Substitutions in a nanobody modelled against an Lrp/AsnC family regulator

The starting design was a 119-residue nanobody lying against a largely hydrophobic strand surface on its target, an Lrp/AsnC family transcriptional regulator from the TACK group of archaea. Every structure and binding outcome described here was computed from models of the complex, not measured.

Target sequence: MQNMKALALIRIKGQSSPQKGIQAILKVQGVEMAFPVFGRFDAVALLSAENLEKLKETVLKIRAVEGVKKTETLIQV

Starting design: QVQLQESGGGLVQAGGSLRLSCAASGSTISNMIMGWYRQAPGKLRELVAAILSTGITNYADSVKGRFTISRDNAKNTVYLQMNSLKAEDTAVYYCNAIEVLRDGFYRYWGQGTQVTVSS

Structure prediction before any mutation:
């Protein structure tokens, strides 16, 4: 089964405790890894999905995590 | 373009240690996300460990506390220190680089190095 890969750049409200947000993001199906970052975004996650439709579902689940304010998705070139 | 070459694999007894190296050439890895994946026969390739350009790390639960990923940007090299090896760690280990661009990312793979843990 071929998987689509993407990087989600994630803005999390209340940056004083990004650990809770990252733990929740790691529990979303399709999230392979997640890391805190510093700058315009607070976390980066590597996503794996069967197809574009499933990838969009994973992004929506990430956006539903408490404190997630914004996401930008980078596609593997 | 970056080329990745793994080394340091081999045969080792359970409970032993190995250190894998991934030498990069063609481009600096200093701004890339680096990682180690492994694939056992008949299984899908799985993430073992990853390290950001900032030094922040992430590990698979199965290796946490036993394996350590590190990077030496001056030598353009990434390492995986593997301690307390178990038979289930037997696999081909692949180095991986992720180069993040404005509108996407590239992913690069090495050829792999065999690690065999005997009981």
């Amino acid at each position: 089964m071929q998987n689509m890969k993407a990087l989600a750049l994630i803005r999390i409200k209340g940056q004083s405790s990004p650990q809770k947000g990252i733990q929740a993001i790691l529990k979303v199906q399709g999230v392979e890894m997640a890391f805190p970052v510093f700058g315009r975004f607070d976390a980066v996650a590597l996503l794996s999905a069967e197809n574009l439709e499933k990838l969009k579902e994973t992004v929506l689940k990430i956006r539903a995590v408490e404190g997630v304010k914004k996401t930008e998705t980078l596609i593997q070139v | 373009q970056v080329q990745l070459q793994e080394s340091g694999g081999g045969l080792v007894q359970a409970g032993g240690s190995l250190r894998l190296s991934c030498a990069a050439s063609g481009s600096t890895i200093s701004n890339m996300i680096m990682g180690w994946y492994r694939q056992a026969p008949g299984k899908l390739r799985e993430l073992v460990a990853a390290i950001l350009s900032t030094g922040i790390t992430n590990y698979a639960d199965s290796v946490k506390g036993r394996f350590t990923i590190s990077r030496d940007n001056a030598k353009n090299t990434v390492y995986l220190q593997m301690n307390s090896l178990k038979a289930e760690d037997t696999a081909v280990y692949y180095c991986n680089a992720i180069e993040v661009l404005r509108d996407g990312f590239y992913r690069y793979w090495g050829q792999g190095t065999q690690v065999t843990v005997s009981s």

Residues are numbered sequentially along each chain, not by an antibody scheme. In the binder's framework, Tyr37 hydrogen-bonded to target Glu32 and Leu47 rested on target Met33. From the CDR2 loop, Ala50, Leu52 and Asn58 gathered around target Phe35, while Ile56 met target Pro36. In the CDR3 loop, Phe105 lay among target Lys5, Ala6, Leu7, Leu74, Ile75 and Gln76, and its backbone hydrogen-bonded to those of target Ile75 and Val77. Binder Tyr106 touched Val77, and binder Arg107 formed a salt bridge with Glu32 while sitting near the like charge of Lys5.

Each variant was made from the working design, the best so far, and compared with it. Substituted residues are always the binder's.

The first variant put leucine in place of Asn58 in CDR2, and the modelled interaction got weaker. Leucine kept the contact with target Phe35 and added target Met33, so extra hydrophobic contact was not enough. Losing the polar amide may have mattered, though asparagine had shown no hydrogen bond to the target.

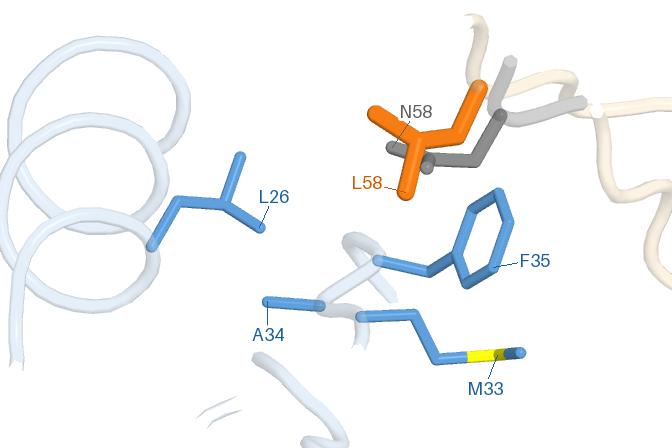
Leucine in place of Asn58 near target Met33 and Phe35, with the old side chain gray, the new one orange and target residues blue. Throughout, dashed lines are the polar contacts of just the one model drawn; the discussion ignores those that don't recur across predictions.

Isoleucine in place of Leu52, with glycine in place of Phe105, was predicted to be strongly deleterious. The model could no longer place the binder reliably. Glycine removed the ring that had filled the site by target Leu7 and Leu74, a likely cause, although the change beside target Phe35 may have contributed.

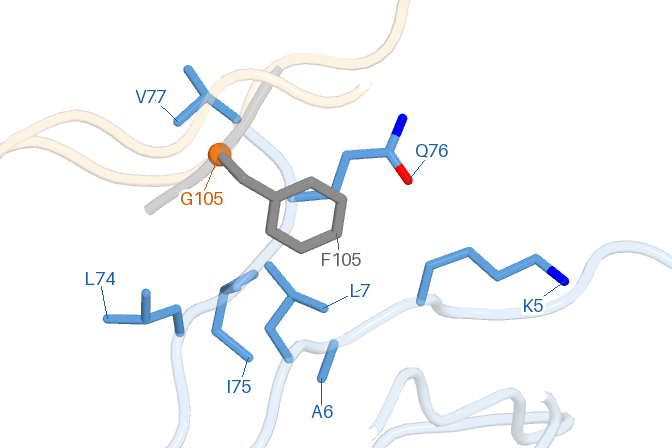
Glycine in place of Phe105, laid onto the earlier design's pose, with target Lys5, Leu7 and Leu74.

With tryptophan in place of Tyr106 and alanine in place of Arg107, the binder was much less likely to bind, by the model. No dependable pose emerged. The substitutions enlarged the ring at target Val77 and removed the long side chain reaching target Glu32, and their effects could not be separated.

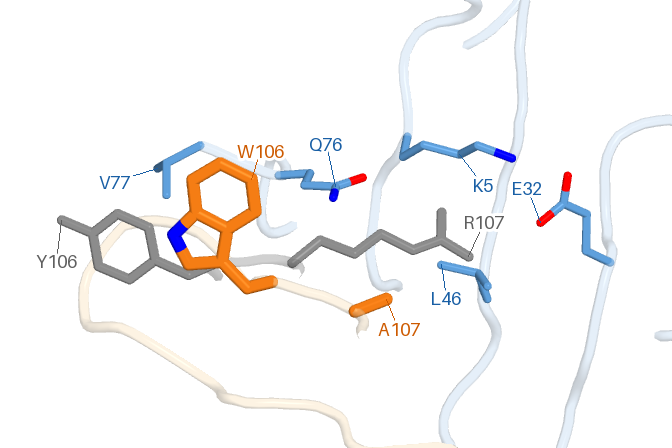
Tryptophan in place of Tyr106 and alanine in place of Arg107, with target Lys5, Glu32 and Val77.

Phenylalanine in place of Tyr106, on its own, was predicted to destabilize the complex. It left the pose uncertain despite removing only a hydroxyl group. Tyrosine had simply leaned on target Val77, so the contacts did not explain the loss.

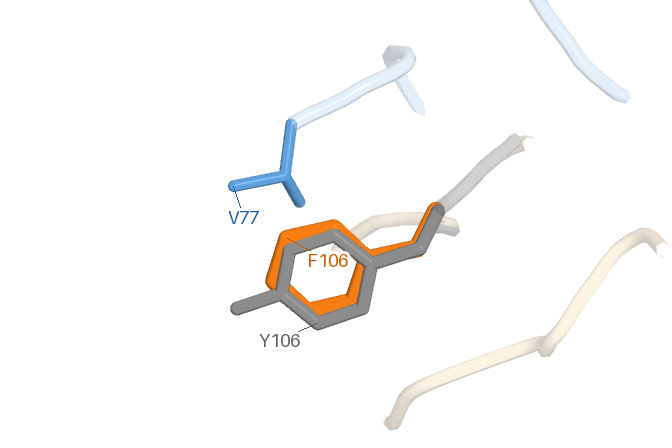
Phenylalanine in place of Tyr106, beside target Val77.

Glycine in place of Asn58 and proline in place of Tyr106 made the modelled interaction far weaker. The binder had no well-defined position. Glycine gave up the side chain touching target Phe35, while proline may have distorted the backbone next to binder Phe105.

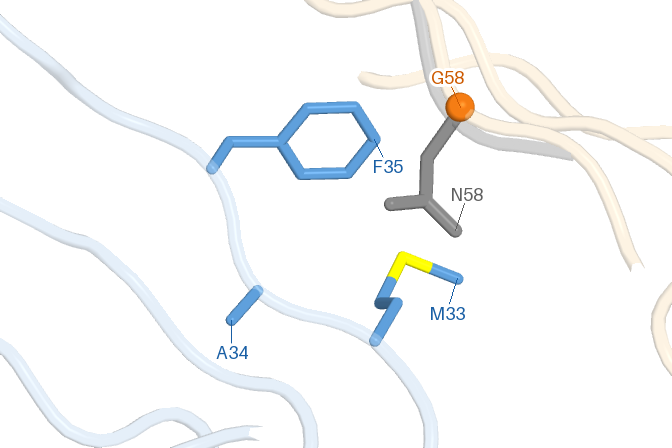
Glycine in place of Asn58, laid onto the earlier design's pose, with target Met33, Ala34 and Phe35.

Asparagine in place of Ile98 in CDR3, together with arginine in place of Tyr106, was predicted to be neutral, and the working design stayed. Isoleucine had grazed target Leu7 and Leu46, whereas asparagine made no consistent contact. Arginine kept the contact with target Val77, as its chain of methylene groups allows. Binder Arg107 lost its salt bridge to target Glu32, suggesting that this bridge was dispensable.

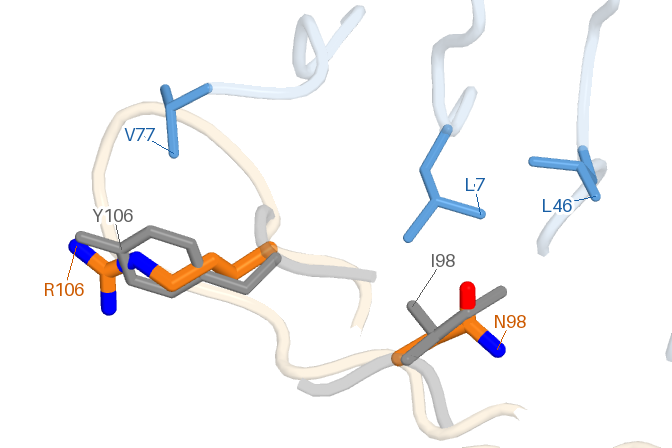
Asparagine in place of Ile98 and arginine in place of Tyr106, with target Leu7, Leu46 and Val77.

Tryptophan in place of Arg107 was predicted to destabilize the complex severely. A flexible side chain between target Lys5 and Glu32 became a broad, rigid ring, and the pose became unreliable. The space may have suited a slimmer shape.

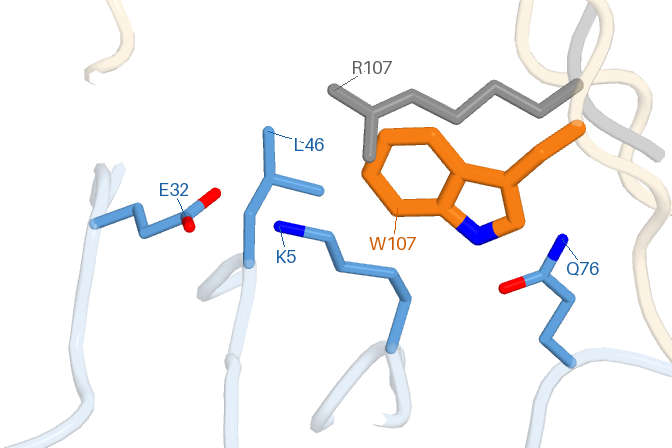
Tryptophan in place of Arg107, with target Lys5, Glu32, Leu46 and Gln76.

Asparagine in place of Phe105 left the binder far less likely to bind, by the model. No convincing complex formed. This substitution isolated the position, and suggested that a small polar amide could not replace an aromatic ring against target Leu7, Leu74 and Ile75.

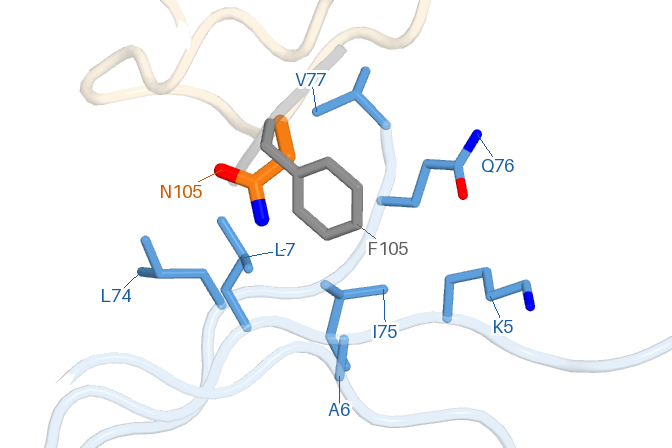
Asparagine in place of Phe105, laid onto the earlier design's pose, with target Leu7, Leu74 and Ile75.

The modelled interaction also weakened sharply with aspartate in place of Arg107. The pose was too uncertain to read. A negative charge might have complemented target Lys5, but aspartate is short and could have been repelled by target Glu32, arginine's former partner.

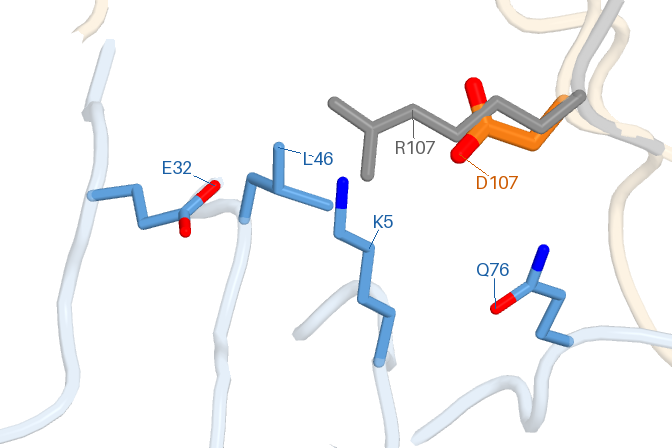
Aspartate in place of Arg107, with target Lys5 and Glu32.

Alanine in place of Leu52 and threonine in place of Asn58 left predicted binding about the same, and neither was kept. Both new residues still touched target Phe35, and binder Ile33 from CDR1 joined them. That ring evidently did not require leucine's bulk at position 52.

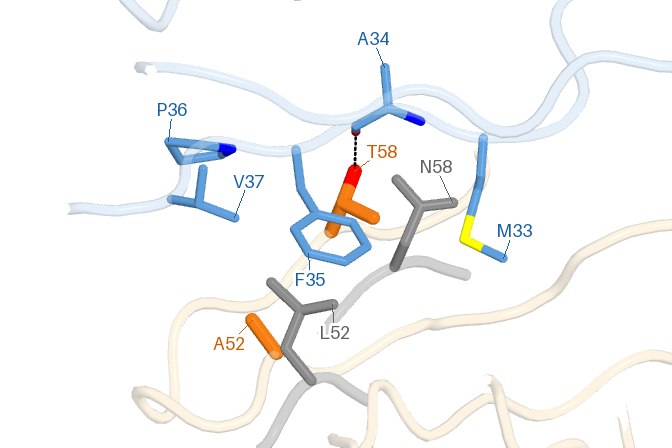
Alanine in place of Leu52 and threonine in place of Asn58, with target Met33, Phe35 and Pro36.

Proline in place of Ile51 in CDR2 was predicted to be deleterious. Isoleucine had only brushed target Phe35, yet the variant lacked a trustworthy pose. Proline has no backbone amide hydrogen and may have disturbed the stretch that presents binder Ala50 and Leu52.

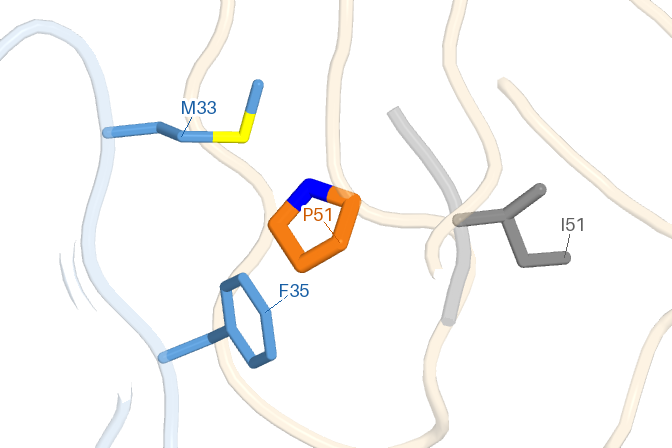
Proline in place of Ile51, with target Met33 and Phe35.

With asparagine in place of Leu101 in CDR3 and leucine in place of Tyr106, binding became less likely in the model. Position 101 kept a faint contact with target Leu74 but lost one with target Val77, which Leu106 still touched. Either substitution could have been responsible, though leucine, like phenylalanine earlier, left position 106 without a polar end.

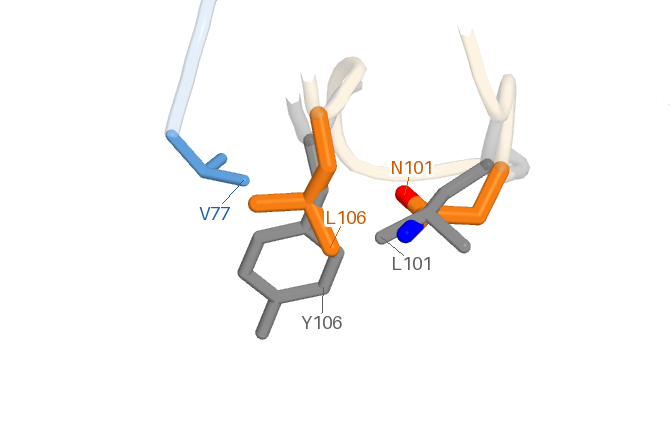
Asparagine in place of Leu101 and leucine in place of Tyr106, with target Val77.

Methionine in place of Phe105 and asparagine in place of Arg107 were together predicted to be highly deleterious. The model found no settled arrangement. Methionine lacks the flat face that had met target Leu7 and Leu74, and asparagine lacks arginine's reach toward target Glu32, so either could have cost the fit.

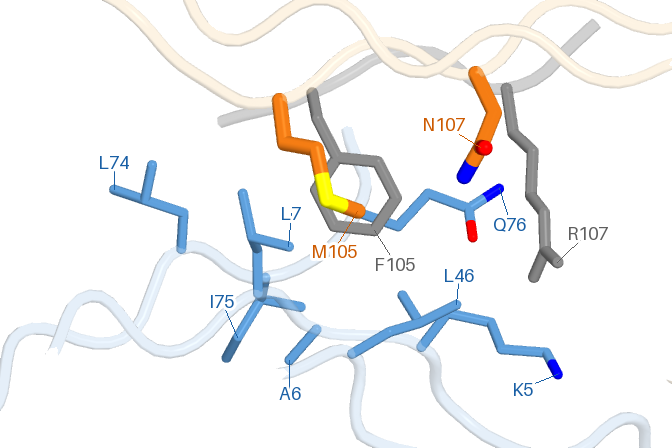
Methionine in place of Phe105 and asparagine in place of Arg107, with target Lys5, Leu7 and Leu74.

Phenylalanine in place of Leu101, with lysine in place of Arg107, was predicted to destabilize the complex greatly. The binder's placement was again doubtful. Retaining a positive charge near target Glu32 did not preserve it, although the larger ring near target Leu74 and Val77 could equally have been at fault.

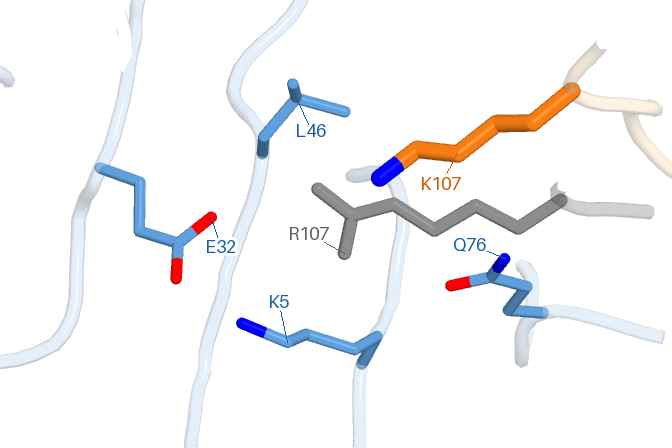
Lysine in place of Arg107, with target Lys5, Glu32 and Leu46.

Glutamine in place of Asn58 and methionine in place of Arg107 made the modelled interaction stronger, and this variant became the working design. Glutamine, one methylene longer than asparagine, touched target Leu26 and Met33 as well as Phe35, and hydrogen-bonded to the backbone of target Glu32 and Ala34. Methionine gave up the salt bridge but lay against target Lys5 and Leu46 without a repelling charge. Both changes were plausible contributors, and neither was tested alone.

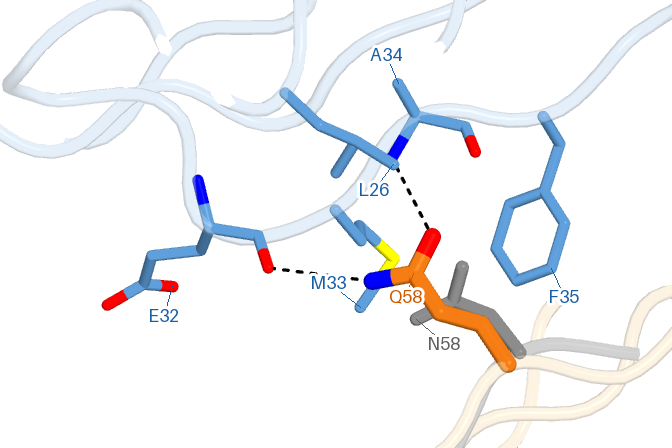
Glutamine in place of Asn58, with target Leu26, Glu32, Met33, Ala34 and Phe35.

Leucine in place of Ile56 and arginine in place of Tyr106 were predicted to be beneficial, and both were carried forward. Position 56 touched target Phe35 and Pro36 before and after, and position 106 stayed on target Val77. The unchanged partners left the gain unexplained, though leucine's different branching may have fitted the two rings better.

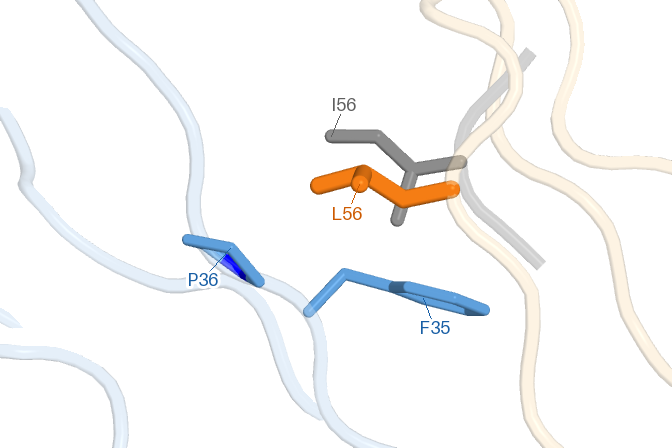
Leucine in place of Ile56, with target Phe35 and Pro36.

Glutamate in place of Met107 made the binder less likely to bind, by the model. Methionine had been lying against target Lys5 and Gln76. Glutamate formed a salt bridge with Lys5 but lost Gln76, while binder Val100 gained contact with target Leu7. The bridge perhaps failed to repay the cost of drawing a charge out of water.

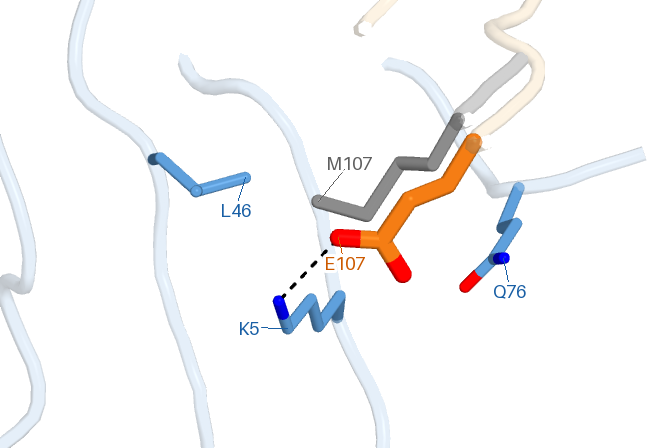
Glutamate in place of Met107, with target Lys5, Leu46 and Gln76.

Valine in place of Leu56, with aspartate in place of Val100 in CDR3, produced a much weaker modelled interaction. Valine still met target Phe35 and Pro36. Position 100 lost its light touch on target Leu7 and kept that on Leu74. A carboxylate beside those leucines was a plausible cause, but the smaller residue at 56 may have shared the blame.

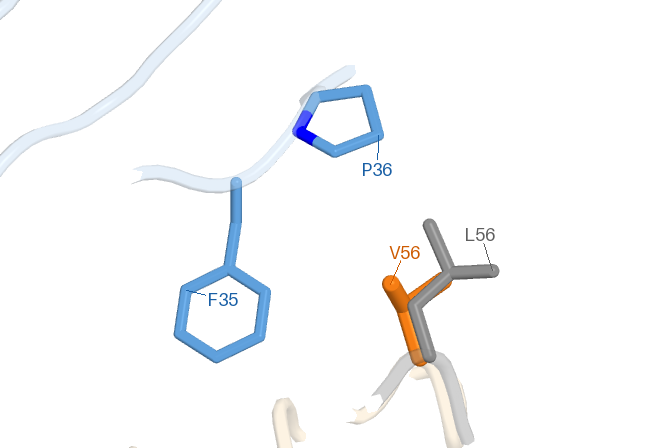
Valine in place of Leu56, with target Phe35 and Pro36.

Serine in place of Leu52 was predicted to stabilize the complex and entered the working design. Serine still touched target Phe35, and binder Ile33 came against that ring, as it had with alanine at 52. A small residue probably made room for it. The gain came despite binder Gln58 losing its hydrogen bond to the backbone of target Glu32.

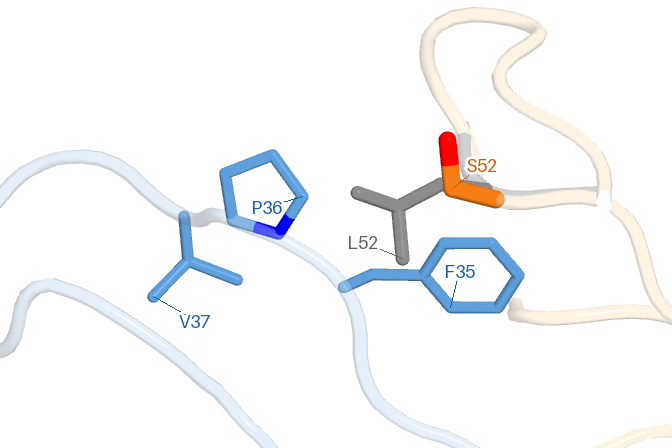
Serine in place of Leu52, with target Phe35, Pro36 and Val37.

This was the best design overall, carrying Ser52, Leu56, Gln58, Arg106 and Met107. By the model, it was far more likely to bind than the starting design, and its interface was predicted with confidence.

Final design: QVQLQESGGGLVQAGGSLRLSCAASGSTISNMIMGWYRQAPGKLRELVAAISSTGLTQYADSVKGRFTISRDNAKNTVYLQMNSLKAEDTAVYYCNAIEVLRDGFRMYWGQGTQVTVSS

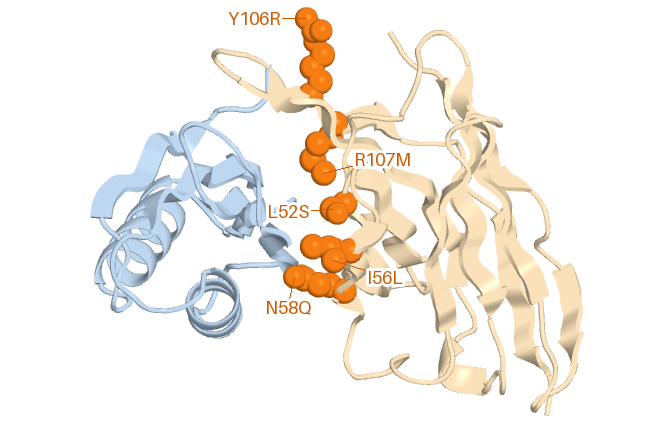
The whole final complex, with the target pale blue, the binder pale orange and side chains that differ from the start as orange spheres.

The predictions favored a binder that held two neighboring patches of this target. At one, binder Phe105 set an aromatic ring among target Lys5, Leu7 and Leu74 and paired its backbone with target Ile75 and Val77. Beside it, the favored designs had slender, uncharged methionine at 107 and, at 106, a long residue with a polar end lying on Val77. At the other patch, target Phe35 was surrounded by binder Ile33, Ala50, a small serine at 52, leucine at 56 and glutamine at 58, whose amide reached the backbone of target Ala34. Binder Leu47 and Ile98 covered target Met33, and binder Tyr37 hydrogen-bonded to target Glu32.

The predictions disfavored a polar amide at 105, bulky rings or acidic groups at 107, proline at 51, leucine at 58 and phenylalanine at 106. Paired substitutions cast less certain doubt on glycine or methionine at 105 and a charge at 100. Overall, the models favored close-fitting nonpolar contact and hydrogen bonds to the target's backbone over salt bridges.